Mutations in a minibinder against bacterial dihydrofolate reductase

Target, bacterial dihydrofolate reductase: MTDIVFYLARATNGVIGVDGDLPWRIPADLKRFKAMTLGKPMVMGRKTFVSFPAPLPGRRHIVLTRDRSWSADGAEVAHTREEALALAGDVPEVAVIGGAEVFALFLNAATRIELTEVHATPTGDAVVPPFEGWREAAREDHDGYSFVTLVRG

Starting minibinder: MSKTQKDLLAMLKGLLKQFEEVYKDGEEVKKAMKKAIELVENGKLDKLEKAMDEFVKAYDEFGGDHKILDRNVELIKLQAEDLIKEVKAAQ

Folding the sequences together gives this model.
């Protein structure tokens, strides 16, 4: 069965960013993100997709949007969660990379969260609530942030 | 051109386009600042509130676009590292 895995960084106050923008600079997190998502289809919102300088190498981009007329080079367009999963196909894992609305849409189907806890309270308007009912399976602490793996109960 | 090289090129072209938006935003900040300076220098203080509102708005736009560049520069550095490894492995 396909695992639906969230990849996100989240500050102590719940902030995850502003329209694909990060209010912090953690190069190690971006390196880990690349390593963990290479070879996997990524599901994201349109704002996240257009925030990249180009489609990210080695990864499929499945873009969720309500706009049925929108298209872009390098994007496989979906309009529902079910369409996005159908586009992903029979794969071991689908990476869900944001934003907040897309995380909310997939939360009840998610099986793992690769969370970067950012030990800060920056200003931001994109917020993700705490993940209730999830169990911490792994933790790697660093100065100012931690990598945390969450699994279902 | 290798795929690694083509991918880096696409990312650099994309970042250049994004930088052009930041540059455009910066020109708007400069224009708003010059207008506010002129109003203060010439004692036209009745127009200053609107000019400051325009300046703050322009500055906020610039800051938002600039923050997107920070993350994208790092993503490009990671791709450049892959290309450098590929070149070294061919030596």
């Amino acid at each position: 069965m396909t695992d639906i895995v969230f990849y996100l960084a989240r500050a102590t106050n719940g902030v995850i960013g502003v329209d694909g923008d990060l209010p912090w600079r953690i190069p190690a997190d971006l390196k880990r993100f690349k390593a963990m998502t290479l070879g996997k289809p990524m599901v994201m919102g349109r704002k996240t997709f257009v925030s990249f300088p180009a489609p990210l190498p080695g990864r499929r981009h499945i873009v969720l949007t309500r706009d049925r007329s929108w298209s872009a080079d390098g994007a496989e367009v979906a309009h529902t969660r079910e369409e996005a999963l159908a586009l992903a196909g029979d794969v071991p894992e689908v990476a869900v990379i944001g934003g907040a609305e897309v995380f909310a849409l997939f939360l009840n189907a998610a099986t793992r969260i690769e969370l970067t806890e950012v030990h800060a309270t920056p200003t931001g308007d994109a917020v993700v609530p705490p993940f209730e009912g999830w169990r911490e399976a792994a933790r790697e602490d660093h100065d100012g942030y931690s990598f945390v793996t969450l699994v279902r109960g | 051109m290798s795929k690694t090289q083509k991918d880096l090129l696409a990312m650099l072209k994309g970042l250049l386009k994004q930088f052009e938006e930041v540059y455009k935003d910066g020109e708007e900040v400069k224009k708003a600042m010059k207008k506010a300076i002129e109003l203060v220098e010439n004692g036209k203080l009745d127009k200053l509130e609107k000019a400051m509102d325009e300046f703050v708005k322009a500055y906020d736009e610039f800051g938002g676009d600039h923050k997107i560049l920070d993350r994208n520069v790092e993503l490009i550095k990671l791709q450049a590292e892959d290309l450098i490894k590929e070149v070294k492995a061919a030596q």

All structures and effects on binding described here are computed predictions, and none has been measured.

1. The double mutant H66S, K67H ranks higher than the starting design and becomes the parent. On binder helix 4, Lys67 only rests against target Asp21, whereas His67 also hydrogen-bonds to it. Binder Ile68, Arg71 and Leu75 gain packing with target Asp21, Gly20 and Leu30, respectively. Loop position 66 makes no lasting contact as either residue, so His67 is the likelier contributor, although the two mutations are not tested separately.

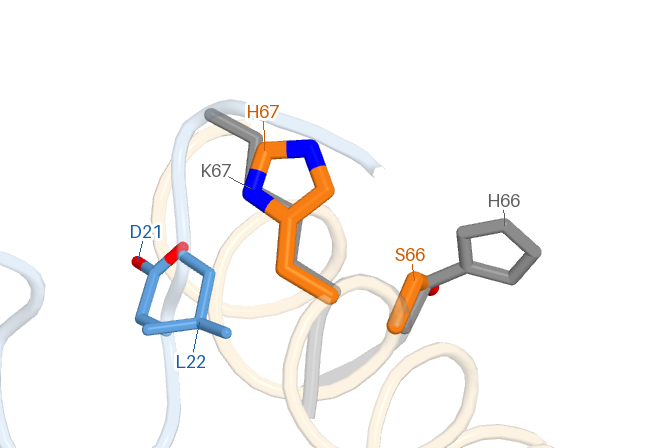
Binder mutations H66S and K67H with target Asp21 and Leu22, showing old side chains in gray, new ones in orange and target residues in blue. Here and below, any dashes link polar atoms that lie close in one sampled model; the discussion ignores those that don't recur across predictions.

2. L75F is predicted to diminish binding, and the parent stands. Leu75, on binder helix 4, lies against target Leu30 and Phe52, and the larger ring additionally reaches target Phe33 and Leu56. However, binder Leu78 loses target Leu30, and binder Ile68 loses target Gly20. The ring suits this hydrophobic patch chemically, but its bulk may displace neighbouring side chains.

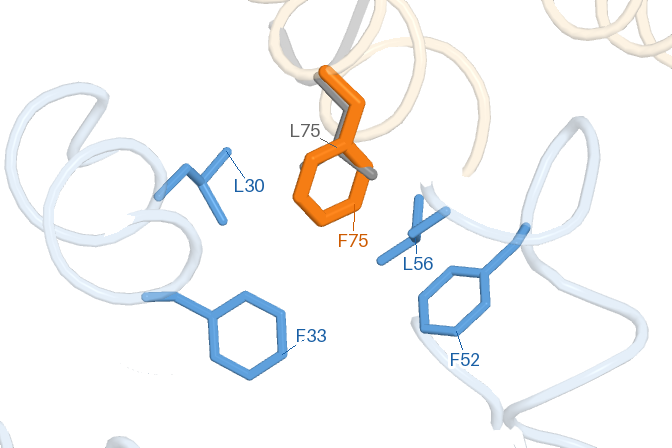
Binder mutation L75F with target Leu30, Phe33, Phe52 and Leu56.

3. Combining K44E with L75F also ranks lower than the parent, and neither is kept. Binder loop position 44 has no stable contact with either charge. Phe75 meets the same hydrophobic residues as before, and binder Leu78 again parts from target Leu30, consistent with crowding by the ring.

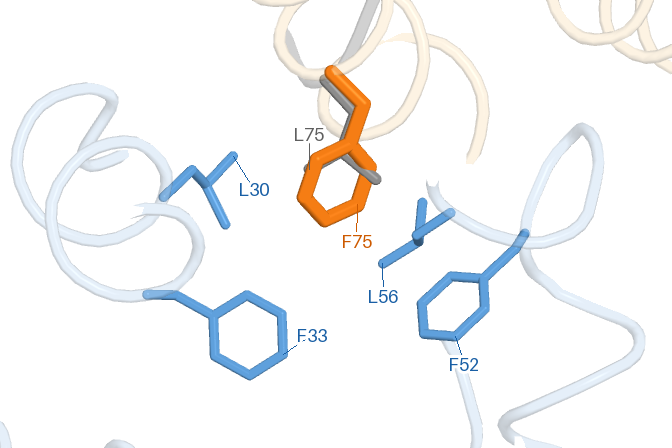
L75F in the double mutant, with target Leu30, Phe33, Phe52 and Leu56.

4. E27D leaves the ranking essentially unchanged and is not adopted. The mutation shortens an acidic side chain on binder helix 2, and neither version steadily engages the target.

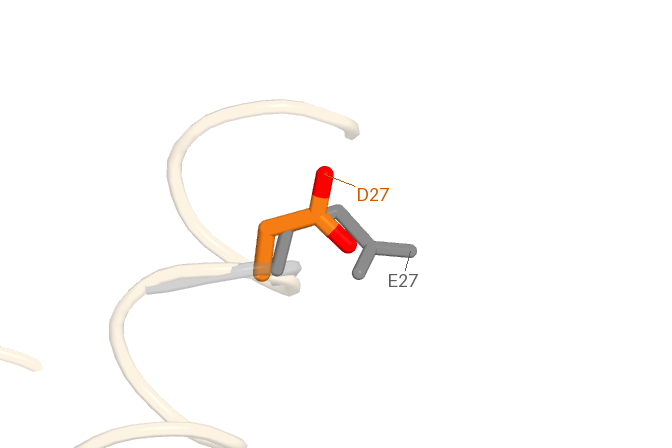
Binder mutation E27D, with no target residue near enough to draw.

5. The Q18K mutant is inferior by the score and is dropped. Gln18, on binder helix 1, hydrogen-bonds to the backbone of target Ser51 and Phe52 and lies against Pro53. Lysine bonds to the backbone of target Val50 and Phe52 but gives up Ser51 and Pro53, while binder His67 loses target Asp21. The charged tip apparently fits this target segment less well than the neutral amide.

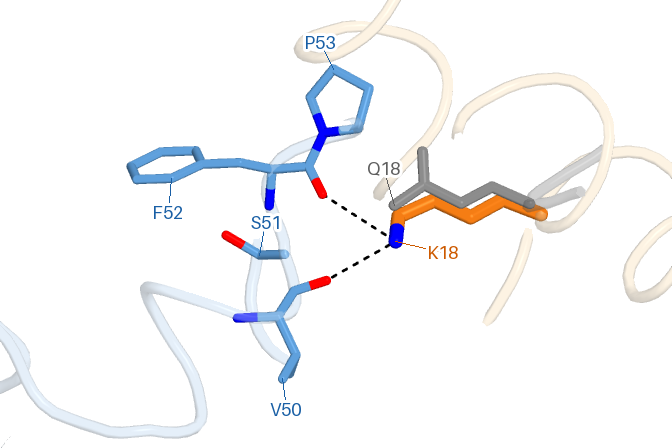
Binder mutation Q18K with target Val50, Ser51, Phe52 and Pro53.

6. K3Q ranks about level with the parent, which is retained. Position 3, early in binder helix 1, makes no persistent target contact as lysine or glutamine, so its charge seems to matter little.

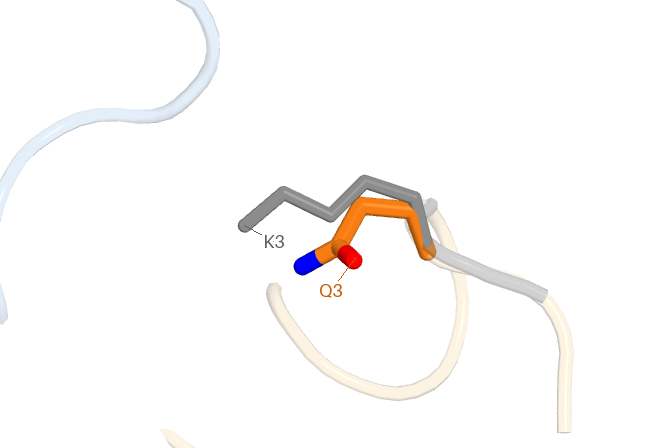
Binder mutation K3Q, with no target residue within drawing distance.

7. G14V ranks far worse and is discarded. Gly14, on binder helix 1, only grazes target Pro53. The mutant cannot be placed reliably on the target, so its contacts are unknown. Plausibly, the lack of a side chain lets the helix approach the proline, and a branched valine obstructs that approach.

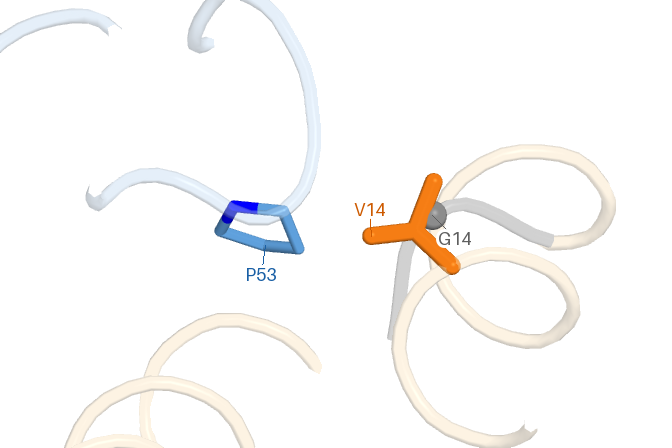
Binder mutation G14V with target Pro53.

8. Q18L is predicted to diminish binding greatly, so the parent keeps glutamine. Leucine cannot replace the hydrogen bonds to the backbone of target Ser51 and Phe52, and it also fails to hold Pro53. Binder His67 and Ile68 both lose target Asp21, with His67 moving onto target Leu22 and Pro23. Losing the anchor at position 18 may thus unsettle helix 4 as well.

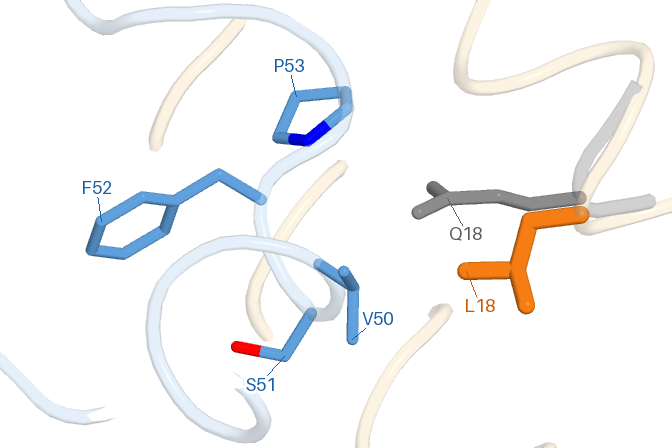
Binder mutation Q18L with target Val50, Ser51, Phe52 and Pro53.

9. With R71N the design ranks lower, and the parent remains. Arg71, on binder helix 4, spans target Gly20, Leu22, Leu30 and Phe52 and hydrogen-bonds to the backbone and side chain of Ser51. Asparagine keeps the leucines and bonds to the backbone of target Trp24, but appears too short to reach Ser51. Binder Gln18 and His67 also lose their bonds to target Phe52 and Asp21, respectively.

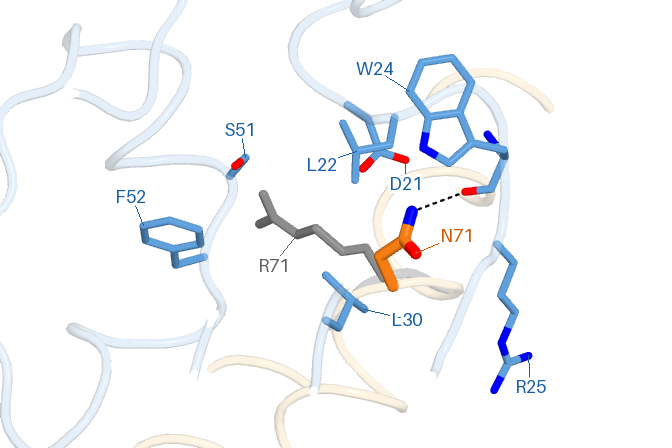
Binder mutation R71N with target residues including Leu22, Trp24, Leu30, Ser51 and Phe52.

10. Together, I68V and R71Q are inferior by the score, and neither is carried forward. Ile68, on binder helix 4, contacts target Gly20, Asp21 and Ser51, whereas valine merely brushes the last two. Gln71 retains only target Leu22, and binder Leu75 loses target Leu30 and Phe52. Both shorter side chains probably loosen the interface, though their shares cannot be separated.

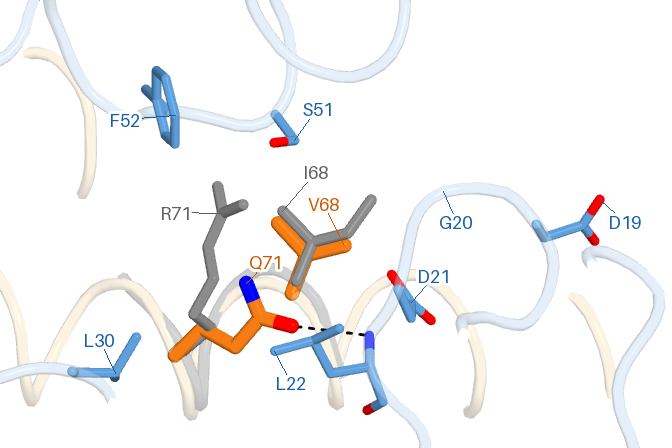
Binder mutations I68V and R71Q with target residues including Gly20, Asp21, Leu22 and Ser51.

11. G43S is predicted to boost binding greatly and joins H66S and K67H in the new parent. This binder loop position has no steady target contact before or after. Elsewhere, binder His67 trades its side-chain hydrogen bond to target Asp21 for packing against Leu22 and Pro23, and the backbone of binder Ile68 bonds to Asp21. Binder Arg71 loses target Gly20, and binder Leu75 loses target Leu30. These exchanges do not readily explain so large a gain; serine might act indirectly by restricting the loop.

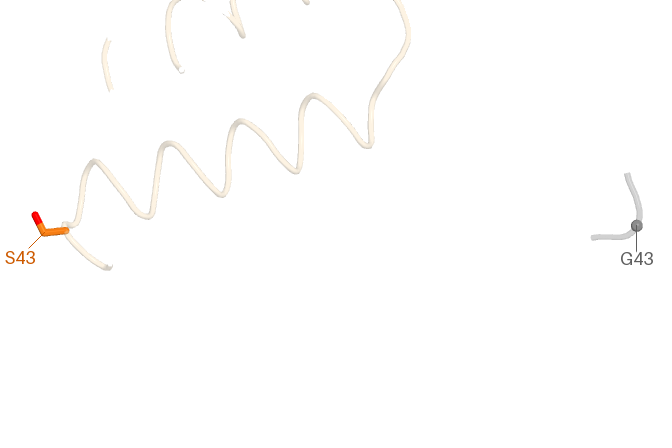
Binder mutation G43S, with the old binder overlaid on the new pose and no target residue near enough to draw.

12. Q18M ranks about the same as the new parent and is not taken up. Methionine forfeits the hydrogen bonds to the target backbone but lies against target Ser51 and Pro53. Lysine and leucine, tried on the earlier parent, hold neither residue, which suggests that touching both matters more than hydrogen bonding itself.

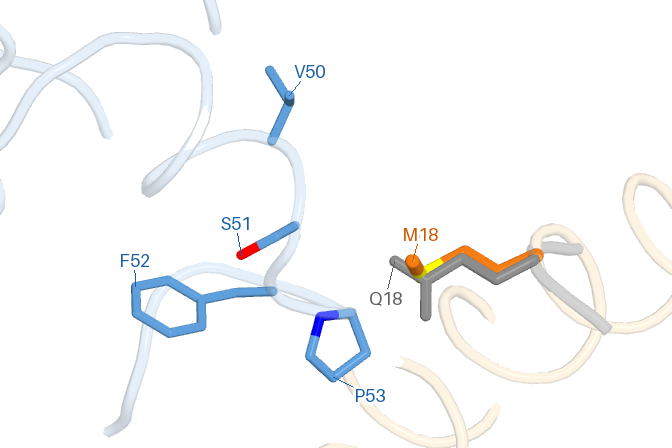
Binder mutation Q18M with target Val50, Ser51, Phe52 and Pro53.

13. The I68K mutant ranks far lower and is rejected. Lysine still touches target Asp21, but the hydrogen bond from the binder backbone disappears, and binder His67 leaves target Pro23. New interactions, including a His67 bond to Asp21 and a salt bridge from binder Asp70 to target Arg25, do not compensate. Close seating against the target loop may count for more than complementary charge.

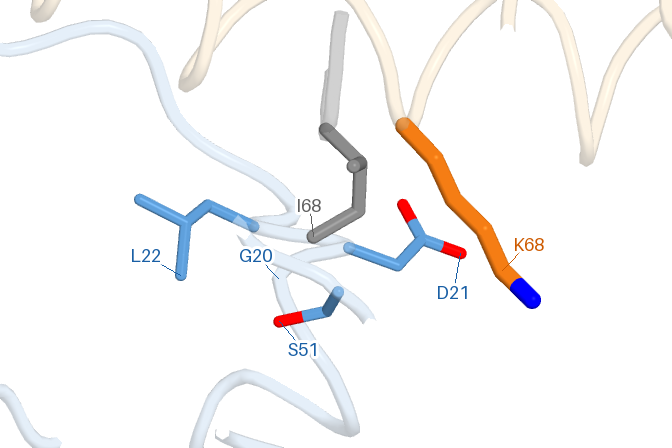
Binder mutation I68K with target Gly20, Asp21, Leu22 and Ser51.

14. L78V ranks worse, leaving the parent in place. Leu78, on binder helix 4, sits against Leu30 and Lys31 of a target helix. Valine touches target Lys31 and Lys34 but misses Leu30, probably because it is too short to reach that hydrophobic partner.

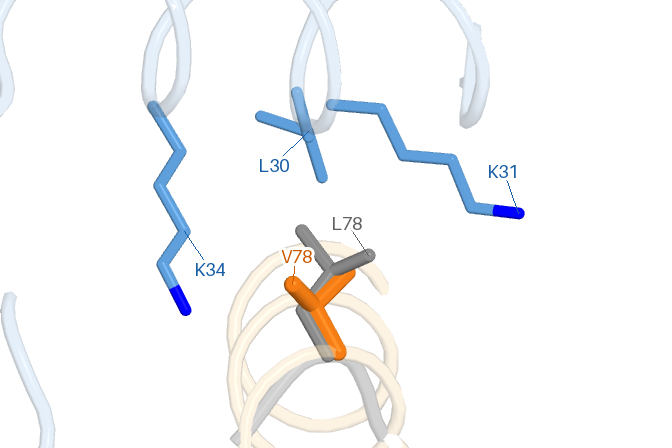
Binder mutation L78V with target Leu30, Lys31 and Lys34.

15. Pairing R71K with E74V makes no appreciable difference to predicted binding, and the parent is kept. Binder Lys71 preserves contact with target Leu22 and Leu30 and a hydrogen bond to Ser51, which asparagine and glutamine lack. Val74, also on helix 4, loses the salt bridge to target Arg25 but still covers Pro27 and Leu30. Binder Ile76 gains target Pro53, while binder Leu78 loses target Leu30. The salt bridge may be dispensable, or the changes may offset one another.

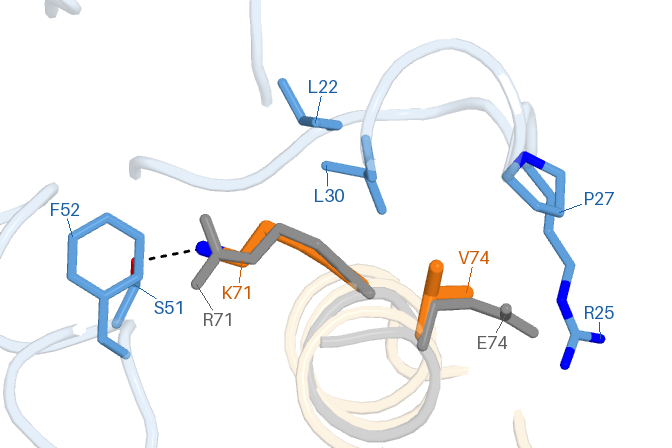
Binder mutations R71K and E74V with target Leu22, Arg25, Pro27, Leu30, Ser51 and Phe52.

16. L78M is roughly equal to the parent by the score and is not adopted. Methionine keeps leucine's contacts with target Leu30 and Lys31 and adds Lys34, supporting the inference that this position needs a nonpolar side chain longer than valine.

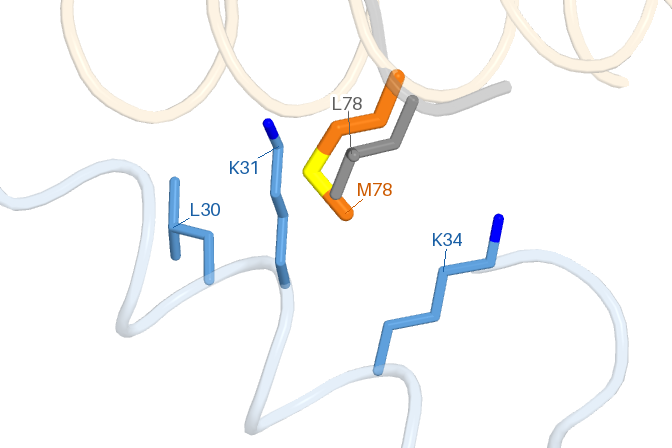
Binder mutation L78M with target Leu30, Lys31 and Lys34.

The best design is mutant 11, which carries G43S, H66S and K67H, ranks far higher than the starting design and has a confidently predicted interface. Its sequence is: MSKTQKDLLAMLKGLLKQFEEVYKDGEEVKKAMKKAIELVENSKLDKLEKAMDEFVKAYDEFGGDSHILDRNVELIKLQAEDLIKEVKAAQ

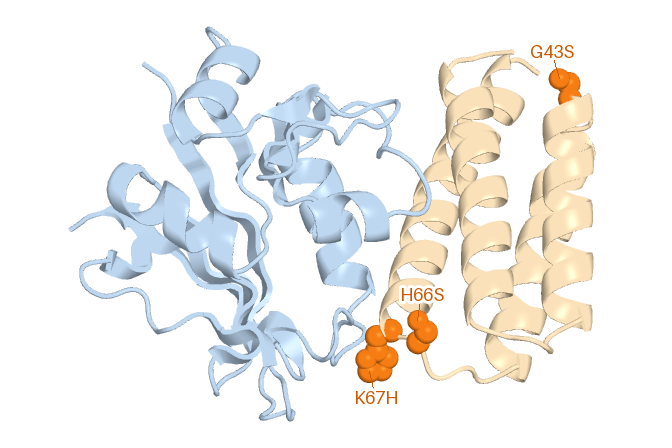
The final complex, with the target in pale blue, the binder in pale orange and side chains that differ from the start as orange spheres.

The predictions favor a binder whose helix 4 covers the target's Asp21 loop and the hydrophobic surface around Leu30 and Phe52, while helix 1 meets target Ser51, Pro53 and Pro57. On helix 4, they favor His67 (introduced with Ser66), Ile68 with its backbone bonded to target Asp21, and a long hydrogen-bond donor at 71 that reaches target Ser51: arginine, or lysine when paired with Val74. Leucine suits binder position 75, and leucine or methionine suits 78. On helix 1, they favor glycine at 14 and glutamine or methionine at 18, and away from the interface, serine at 43. The binder substitutions to avoid, by these predictions, are valine at 14 or 78, leucine or lysine at 18, lysine at 68, shorter amides at 71 and phenylalanine at 75.